Side-chain preferences of a nanobody against a MADS-box domain-containing protein

A binder at this site has to cover hydrophobic side chains spread over both strands and a helix, while accommodating the acidic and polar groups that lie among them. The target is a MADS-box domain-containing protein from flowering plants (Mesangiospermae), and the binder is a 116-residue nanobody. All structures and binding effects described here are computed, and would need to be confirmed by experiment.

Target sequence: MGRGKIAIERIDNTTNRQVTFSKRRGGLMKKARELAILCDADLALIVFSSTGRLYDFTSSSGMEAILERYQENPEL

Starting nanobody: EVQLVESGGGLVQPGRSLTLSCAASGFISSFSILGWYRQAPGKQRELVAAIVTRITDYADSVKGRFTISRDNAKNSIYLQMNSLRPEDTALYYCAAFRFSTRTYYWGQGTQVTVSS

Here is the predicted structure of the unmutated complex.
């Protein structure tokens, strides 16, 4: 296989899917943390796994404050 | 500290509809995430549907068939289940998550059985 190359399509093998989810989720969390710190961004990340396990990250404002701002701002 | 009580489960034929209700003892507006989970015999509990503020999300297996909603005035969460299949047979749990304490609250479950 070519290392670091993967087609962006659903992974059928359950074990490989779980391993990829764990790696990609970890990288996503790292990038979110970096964005919040480096750029002084106010962000929240909520991820449910395929089995419903919750993973989250928020900047210093906290999850409740960010969600309240989102609820109050319809973005249209 | 908060109690969740599910109701509305039962035995239904394939293709029919069923509405689950979840009554809460505390204000559901105080929870960041509300949801429905299910557990079939011999399987792990899985997420069916969730609400985060005004955003809803669904398990792939139920998209287009199930709808989660909440009614803050009635302090209740609902799951409308349409086009039910035998594979939807499970014990259905209402759940709430509070980020400040990182605590899940679960109901006792209501059984849904889809059989001809």
């Amino acid at each position: 296989m070519g290392r670091g190359k993967i087609a962006i399509e659903r992974i059928d093998n359950t074990t490989n899917r779980q391993v990829t989810f764990s790696k990609r989720r970890g990288g996503l969390m790292k990038k979110a943390r970096e964005l919040a710190i480096l750029c002084d961004a106010d962000l929240a990340l909520i991820v449910f796994s395929s089995t419903g396990r919750l993973y989250d990250f928020t900047s210093s404002s906290g999850m409740e404050a960010i969600l309240e701002r989102y609820q109050e701002n319809p973005e249209l | 500290e908060v109690q969740l009580v599910e109701s509305g489960g039962g035995l239904v034929q394939p293709g029919r509809s069923l509405t689950l209700s979840c009554a809460a003892s505390g204000f559901i507006s105080s929870f960041s995430i509300l949801g429905w989970y299910r557990q079939a015999p011999g399987k792990q509990r899985e997420l069916v549907a969730a609400i985060v503020t005004r955003i809803t999300d669904y398990a792939d297996s139920v998209k287009g068939r199930f709808t989660i909603s909440r009614d803050n005035a009635k302090n209740s969460i609902y799951l409308q289940m349409n086009s039910l299949r035998p594979e939807d047979t499970a014990l259905y749990y209402c759940a709430a998550f509070r980020f400040s304490t990182r605590t899940y609250y679960w109901g006792q479950g209501t059984q849904v059985t889809v059989s001809s």

Residues are numbered sequentially along each chain, not by an antibody scheme. In the starting model, binder I33, Y37, L47, A50 and F97 cover the target strand residues F48, G52 and L54. CDR2 lies against L67, Y70 and Q71 of the target helix, and CDR3 reaches both surfaces. Each candidate is made from the running best, initially the starting nanobody, and compared with it.

The T53->A variant is predicted to bind about as well as the running best. In CDR2, threonine rests against target L67 and Q71, whereas alanine meets Y70 and Q71. Exchanging one helix contact for another may balance out, and the mutation is not carried forward.

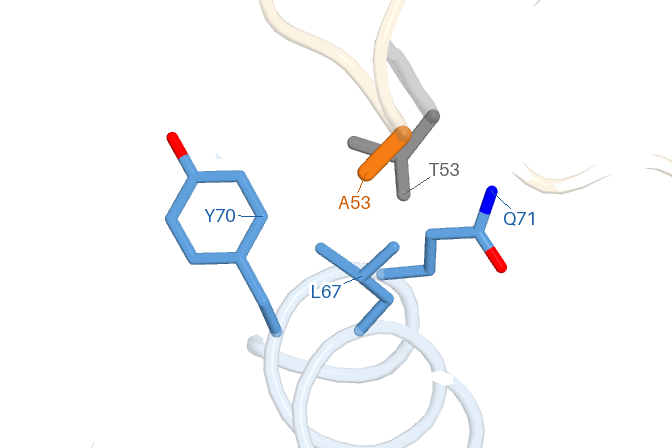
T53->A beside target L67, Y70 and Q71, with the old side chain gray, the new one orange and target residues blue. Throughout, dashed lines are the polar contacts of just the one model drawn; the description keeps to bonds found in a majority of the models.

Versus the running best, R102->A is predicted to bind worse. This CDR3 arginine forms a salt bridge with target D56, and the alanine variant cannot be placed reliably on the target. Loss of the charge pair is the likely cause, and R102 stays.

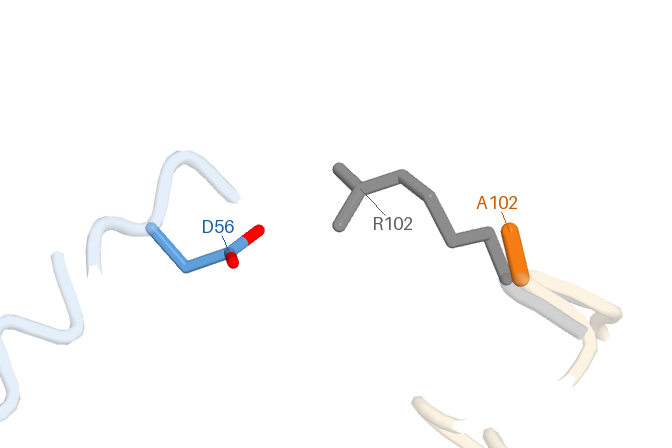
R102->A near target D56, with the variant laid onto the earlier design's pose.

With R54->Y and F99->Y in place, modelled engagement of the target is worse than for the running best. Binder R54, in CDR2, hydrogen-bonds to the backbone of target Y70, Q71 and N73, while F99, in CDR3, lies against target I46, L54, D56 and M63. The candidate has no dependable pose and is dropped. Tyrosine lacks arginine's array of hydrogen-bond donors and is more polar than phenylalanine, so either mutation could be responsible.

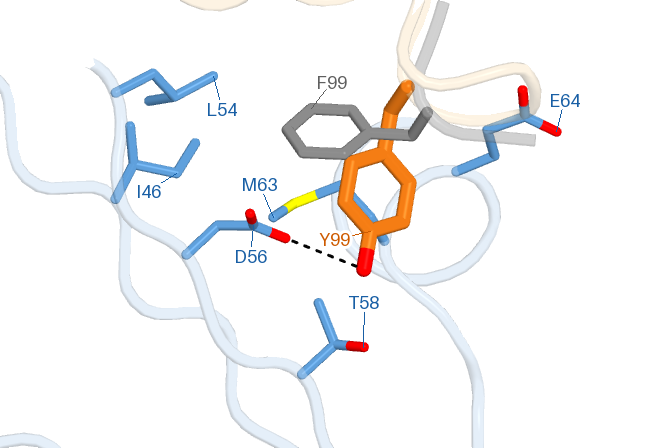
F99->Y among target I46, L54, D56, T58, M63 and E64.

For F99->N, the prediction is reduced binding. A small polar amide replaces the ring that covers target I46, L54 and M63, and the modelled placement becomes uncertain. Asparagine is probably a poor partner for these hydrophobic side chains, and F99 is retained.

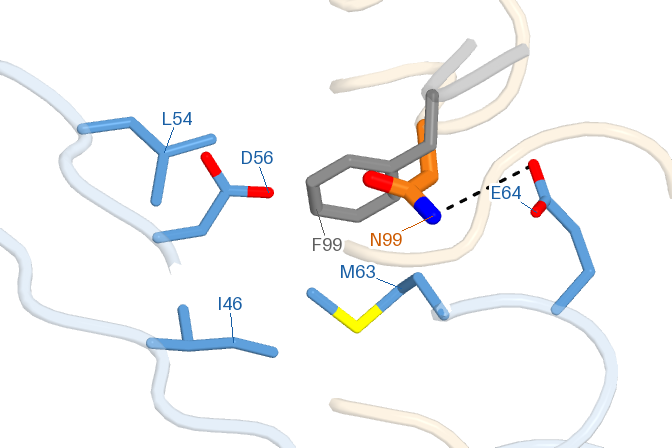
F99->N among target I46, L54, D56, M63 and E64.

The F99->I variant is expected to engage the target less strongly than the running best. Isoleucine keeps the position hydrophobic, yet it too yields no trustworthy pose and is set aside. This suggests that the patch around target I46 and M63 needs the size or flat shape of phenylalanine as well as its nonpolar character.

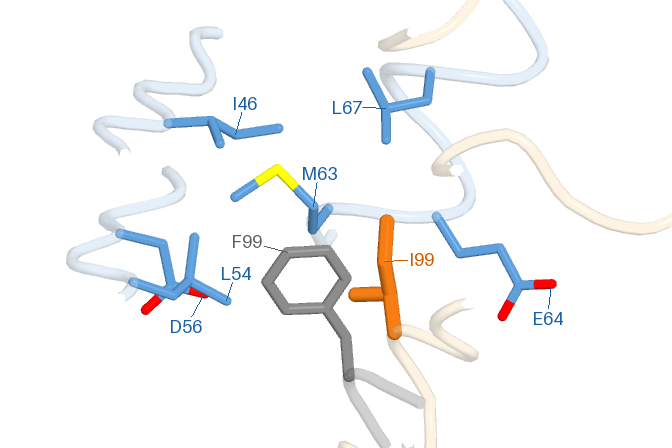
F99->I among target I46, L54, D56, M63, E64 and L67.

The I55->Y variant is a weaker predicted binder than the running best. Binder I55, in CDR2, leans on target Y70, and no clear arrangement emerges with tyrosine in its place. The larger, rigid ring may not fit where an aliphatic side chain does. The running best is unchanged.

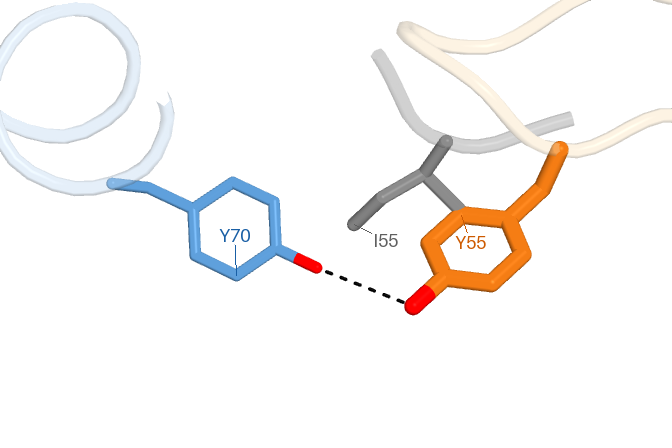
I55->Y beside target Y70.

Versus the running best, F97->Y is computed to bind about equally well. Either ring at this CDR3 position contacts target L54, so the added hydroxyl appears tolerated. Elsewhere, binder V52 loses its contact with target L67 and binder F99 its contact with target L54, at no evident net cost. The mutation is not kept.

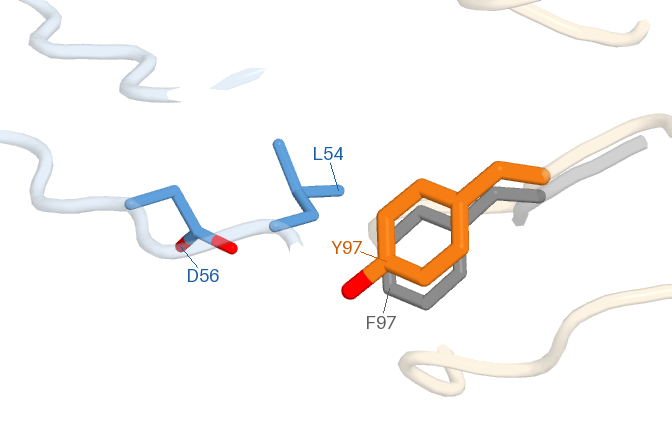
F97->Y near target L54 and D56.

With T53->A and Y104->W in place, the target is predicted to be engaged about as well as by the running best. Binder position 53 trades target L67 and Q71 for Y70. In CDR3, Y104 only grazes target L54, whereas tryptophan settles against it. The pair could be individually neutral or could offset one another, and neither is carried forward.

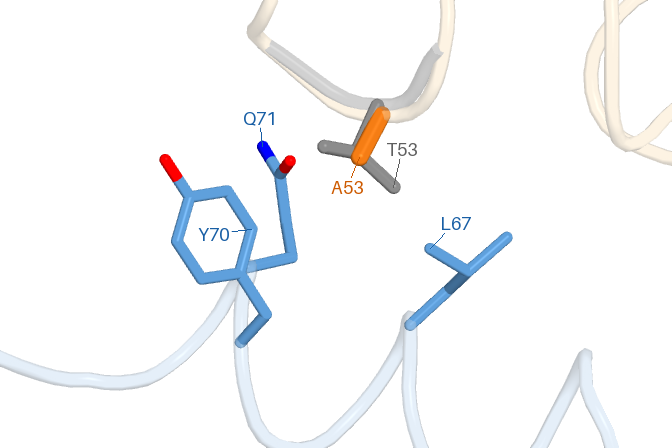
T53->A beside target L67, Y70 and Q71.

The next candidate, S100->Y, is predicted to reduce binding. Binder S100, in CDR3, hydrogen-bonds through its backbone to target E64, and the tyrosine variant cannot be positioned with confidence. Because that bond does not use the serine side chain, crowding or a changed loop shape is a plausible cause. S100 stays.

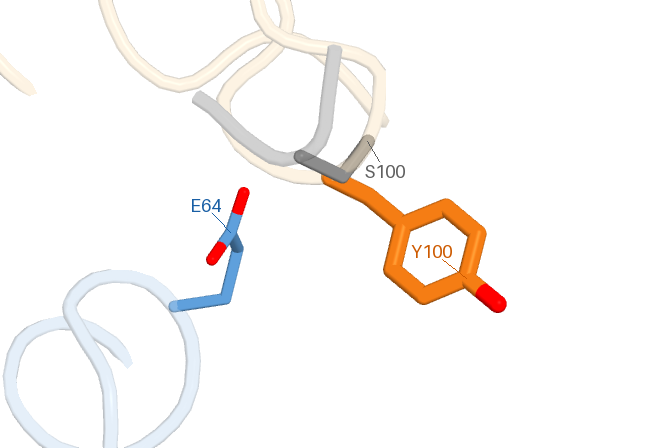
S100->Y near target E64, with the variant laid onto the earlier design's pose.

The variant with Y104->W alone is modelled as engaging the target about as strongly as the running best. The larger indole again turns a marginal touch on target L54 into real packing, but this brings no discernible advantage here, and the running best is unchanged.

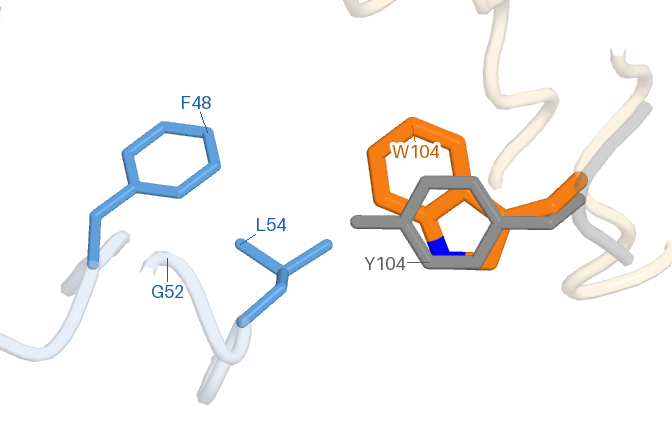
Y104->W near target F48, G52 and L54.

The F31->L variant is a stronger predicted binder than the running best. Binder F31, in CDR1, makes no consistent target contact, whereas leucine lies against E64, L67 and E68 of the target helix. The smaller, more flexible side chain probably fits better against L67 and the nonpolar stems of the glutamates. The gain comes although binder F99 loses its contact with target L54 and binder S100 its backbone hydrogen bond to target E64. This candidate becomes the running best.

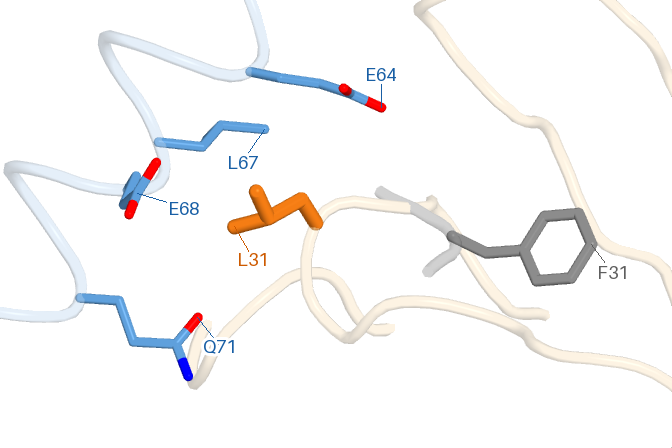
F31->L beside target E64, L67, E68 and Q71, with the old binder laid onto the new pose.

Versus the new running best, T53->P is predicted to bind far worse. Proline keeps threonine's contact with target Q71 but not with L67, and the neighbouring binder V52 also loses L67. Proline restricts the backbone and lacks an amide hydrogen, so it may distort this part of CDR2. T53 is retained.

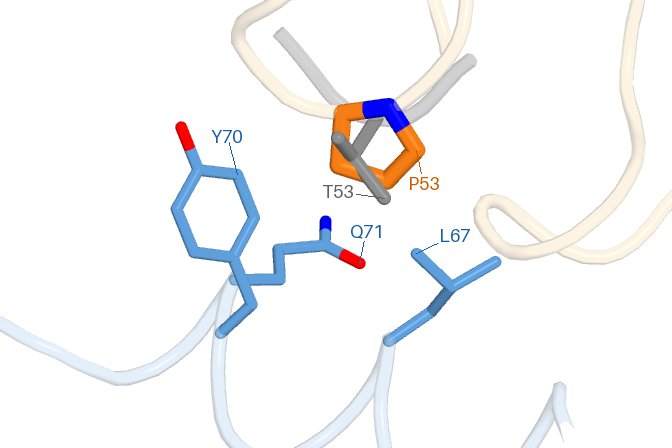
T53->P beside target L67, Y70 and Q71.

With R102->E in place, computed engagement is worse than for the running best. The salt bridge to target D56 gives way to two negative charges close together, which presumably repel. Together with the alanine result, this points to a preference for positive charge at binder position 102, and arginine stays.

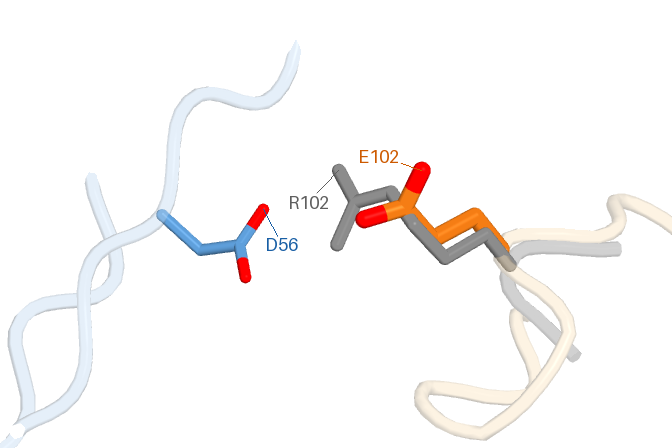
R102->E near target D56.

For S30->I together with I55->L, the prediction is enhanced binding. In CDR1, S30 hydrogen-bonds to target Q71, which isoleucine merely brushes. In CDR2, leucine rests on target Y70 as isoleucine does. These contacts do not explain the gain, and neither mutation can be credited separately. Both enter the running best, alongside L31.

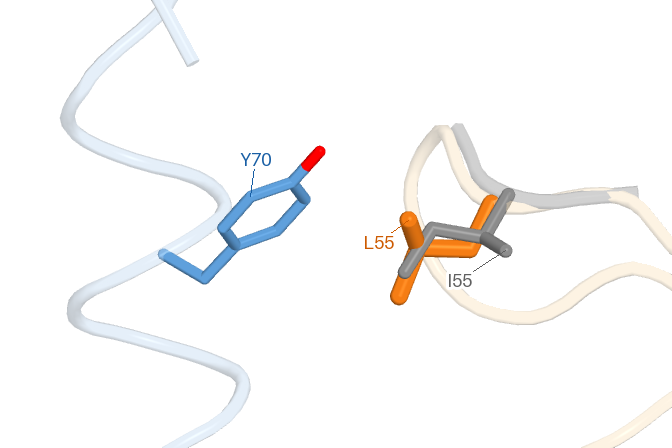
I55->L beside target Y70.

The S100->R variant is expected to engage the target far less strongly than the running best. Serine now makes only a glancing contact with target E64. Arginine could in principle pair with that glutamate, but the candidate has no reliable pose and is discarded. As with tyrosine, a large side chain may be incompatible with this part of CDR3.

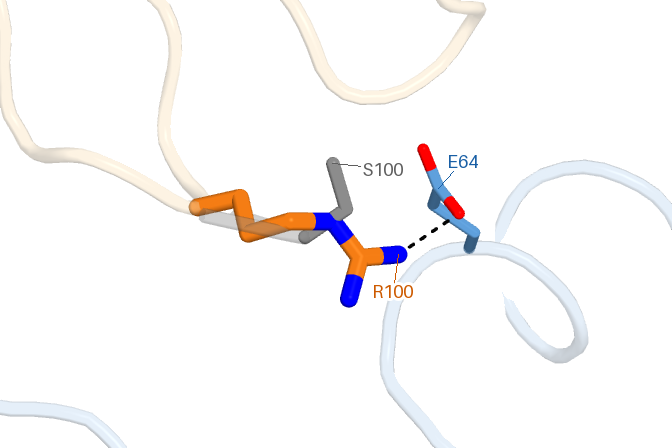
S100->R near target E64.

The T53->A variant of the present running best is a weaker predicted binder. Threonine contacts target L67 and Q71, while alanine scarcely reaches Q71, and a new contact between binder I33 and target I46 does not make up the difference. In the earlier, neutral candidates alanine finds target Y70, and the absence of that compensation may explain the cost here. T53 stays.

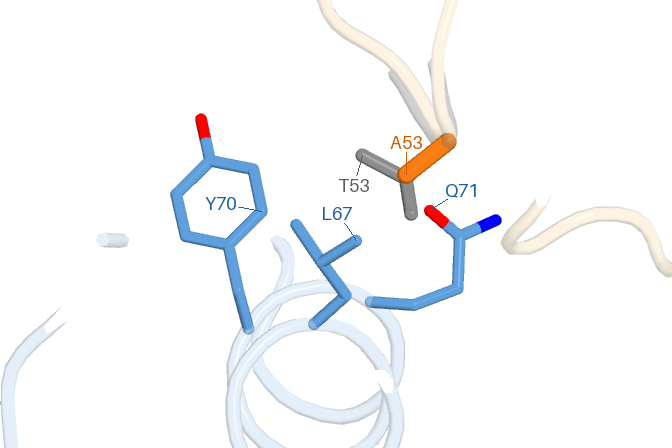
T53->A beside target L67, Y70 and Q71.

Versus the running best, L55->S with R102->Y is computed to bind far worse. The candidate removes both the leucine that covers target Y70 and the charge that pairs with target D56, and its placement is unresolved. Both losses plausibly contribute, although their shares cannot be separated. Neither mutation is kept.

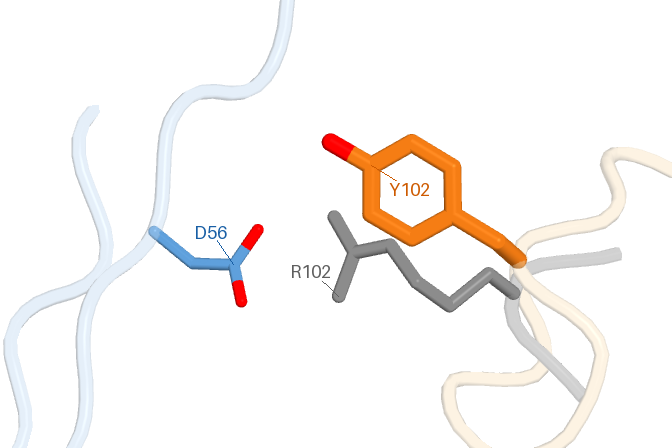
R102->Y near target D56, with the variant laid onto the earlier design's pose.

With Y104->W in place, the target is predicted to be engaged better than by the running best, and the mutation is carried forward. Tryptophan lies against target L54, which tyrosine hardly reaches. The same change in contact is neutral in the starting nanobody, so the benefit seems to depend on one or more of binder I30, L31 and L55, although the contacts do not show how.

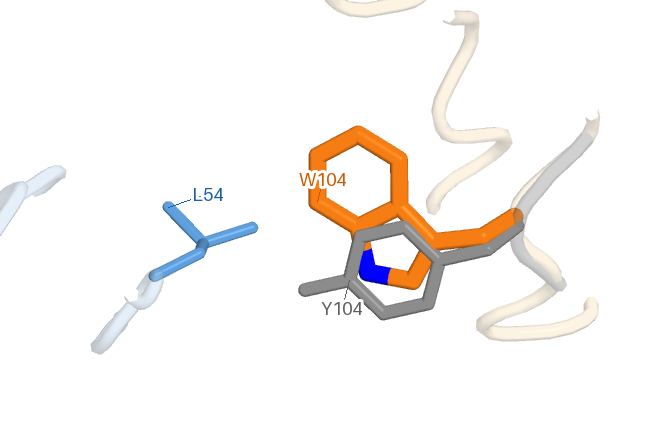
Y104->W beside target L54.

The F99->M variant is modelled as engaging the target far less strongly than the running best. Binder F99 here spans target I46 and D56 on the strands and M63, E64 and L67 on the helix. Methionine gives no credible pose, perhaps because a flexible chain cannot fill this junction as a rigid ring does. F99 is retained.

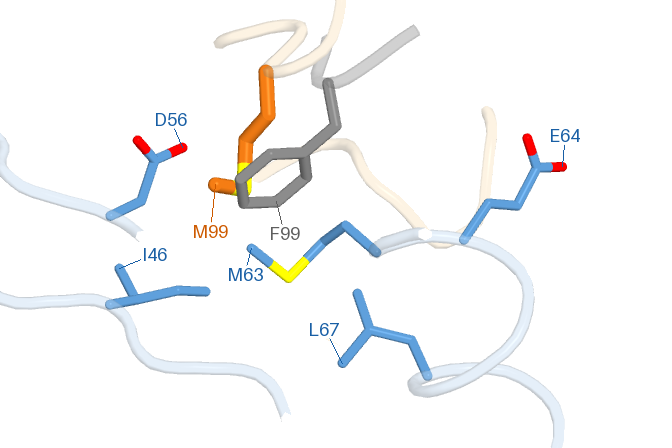
F99->M among target I46, D56, M63, E64 and L67.

The best design of the series carries S30->I, F31->L, I55->L and Y104->W. It is predicted to bind far better than the starting nanobody, and its interface is modelled with moderate confidence.

Final nanobody: EVQLVESGGGLVQPGRSLTLSCAASGFISILSILGWYRQAPGKQRELVAAIVTRLTDYADSVKGRFTISRDNAKNSIYLQMNSLRPEDTALYYCAAFRFSTRTWYWGQGTQVTVSS

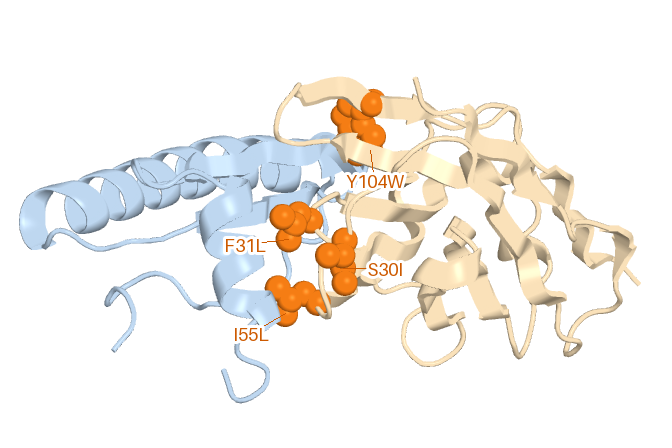
The whole final complex, with the target pale blue, the binder pale orange and the side chains that differ from the start as orange spheres.

The predictions favor a binder that packs against both the strands and the helix, with phenylalanine at position 99 bridging them. Against the helix, they favor leucine at binder position 31, facing target E64, L67 and E68, threonine at binder position 53, facing target L67 and Q71, and an aliphatic residue at binder position 55, facing target Y70. The advantage of leucine at 55 is seen only together with binder I30. Over target L54, either phenylalanine or tyrosine serves at binder position 97, and tryptophan at 104 helps once the other retained mutations are present.

The favored polar anchor is binder R102, paired with target D56. Binder R54 also hydrogen-bonds to the backbone of target Y70, Q71, N73, P74 and L76 in the final model, although no candidate isolates its contribution. Binder I33, Y37, L47 and A50 cover the strand surface around target F48 and G52, and binder V52 meets target L67, but alternatives at these positions are untested. On the binder, the predictions argue against asparagine, isoleucine or methionine at 99, large side chains at 100, a lost or reversed charge at 102, tyrosine at 55 and proline at 53, where alanine also carries a cost in the improved background.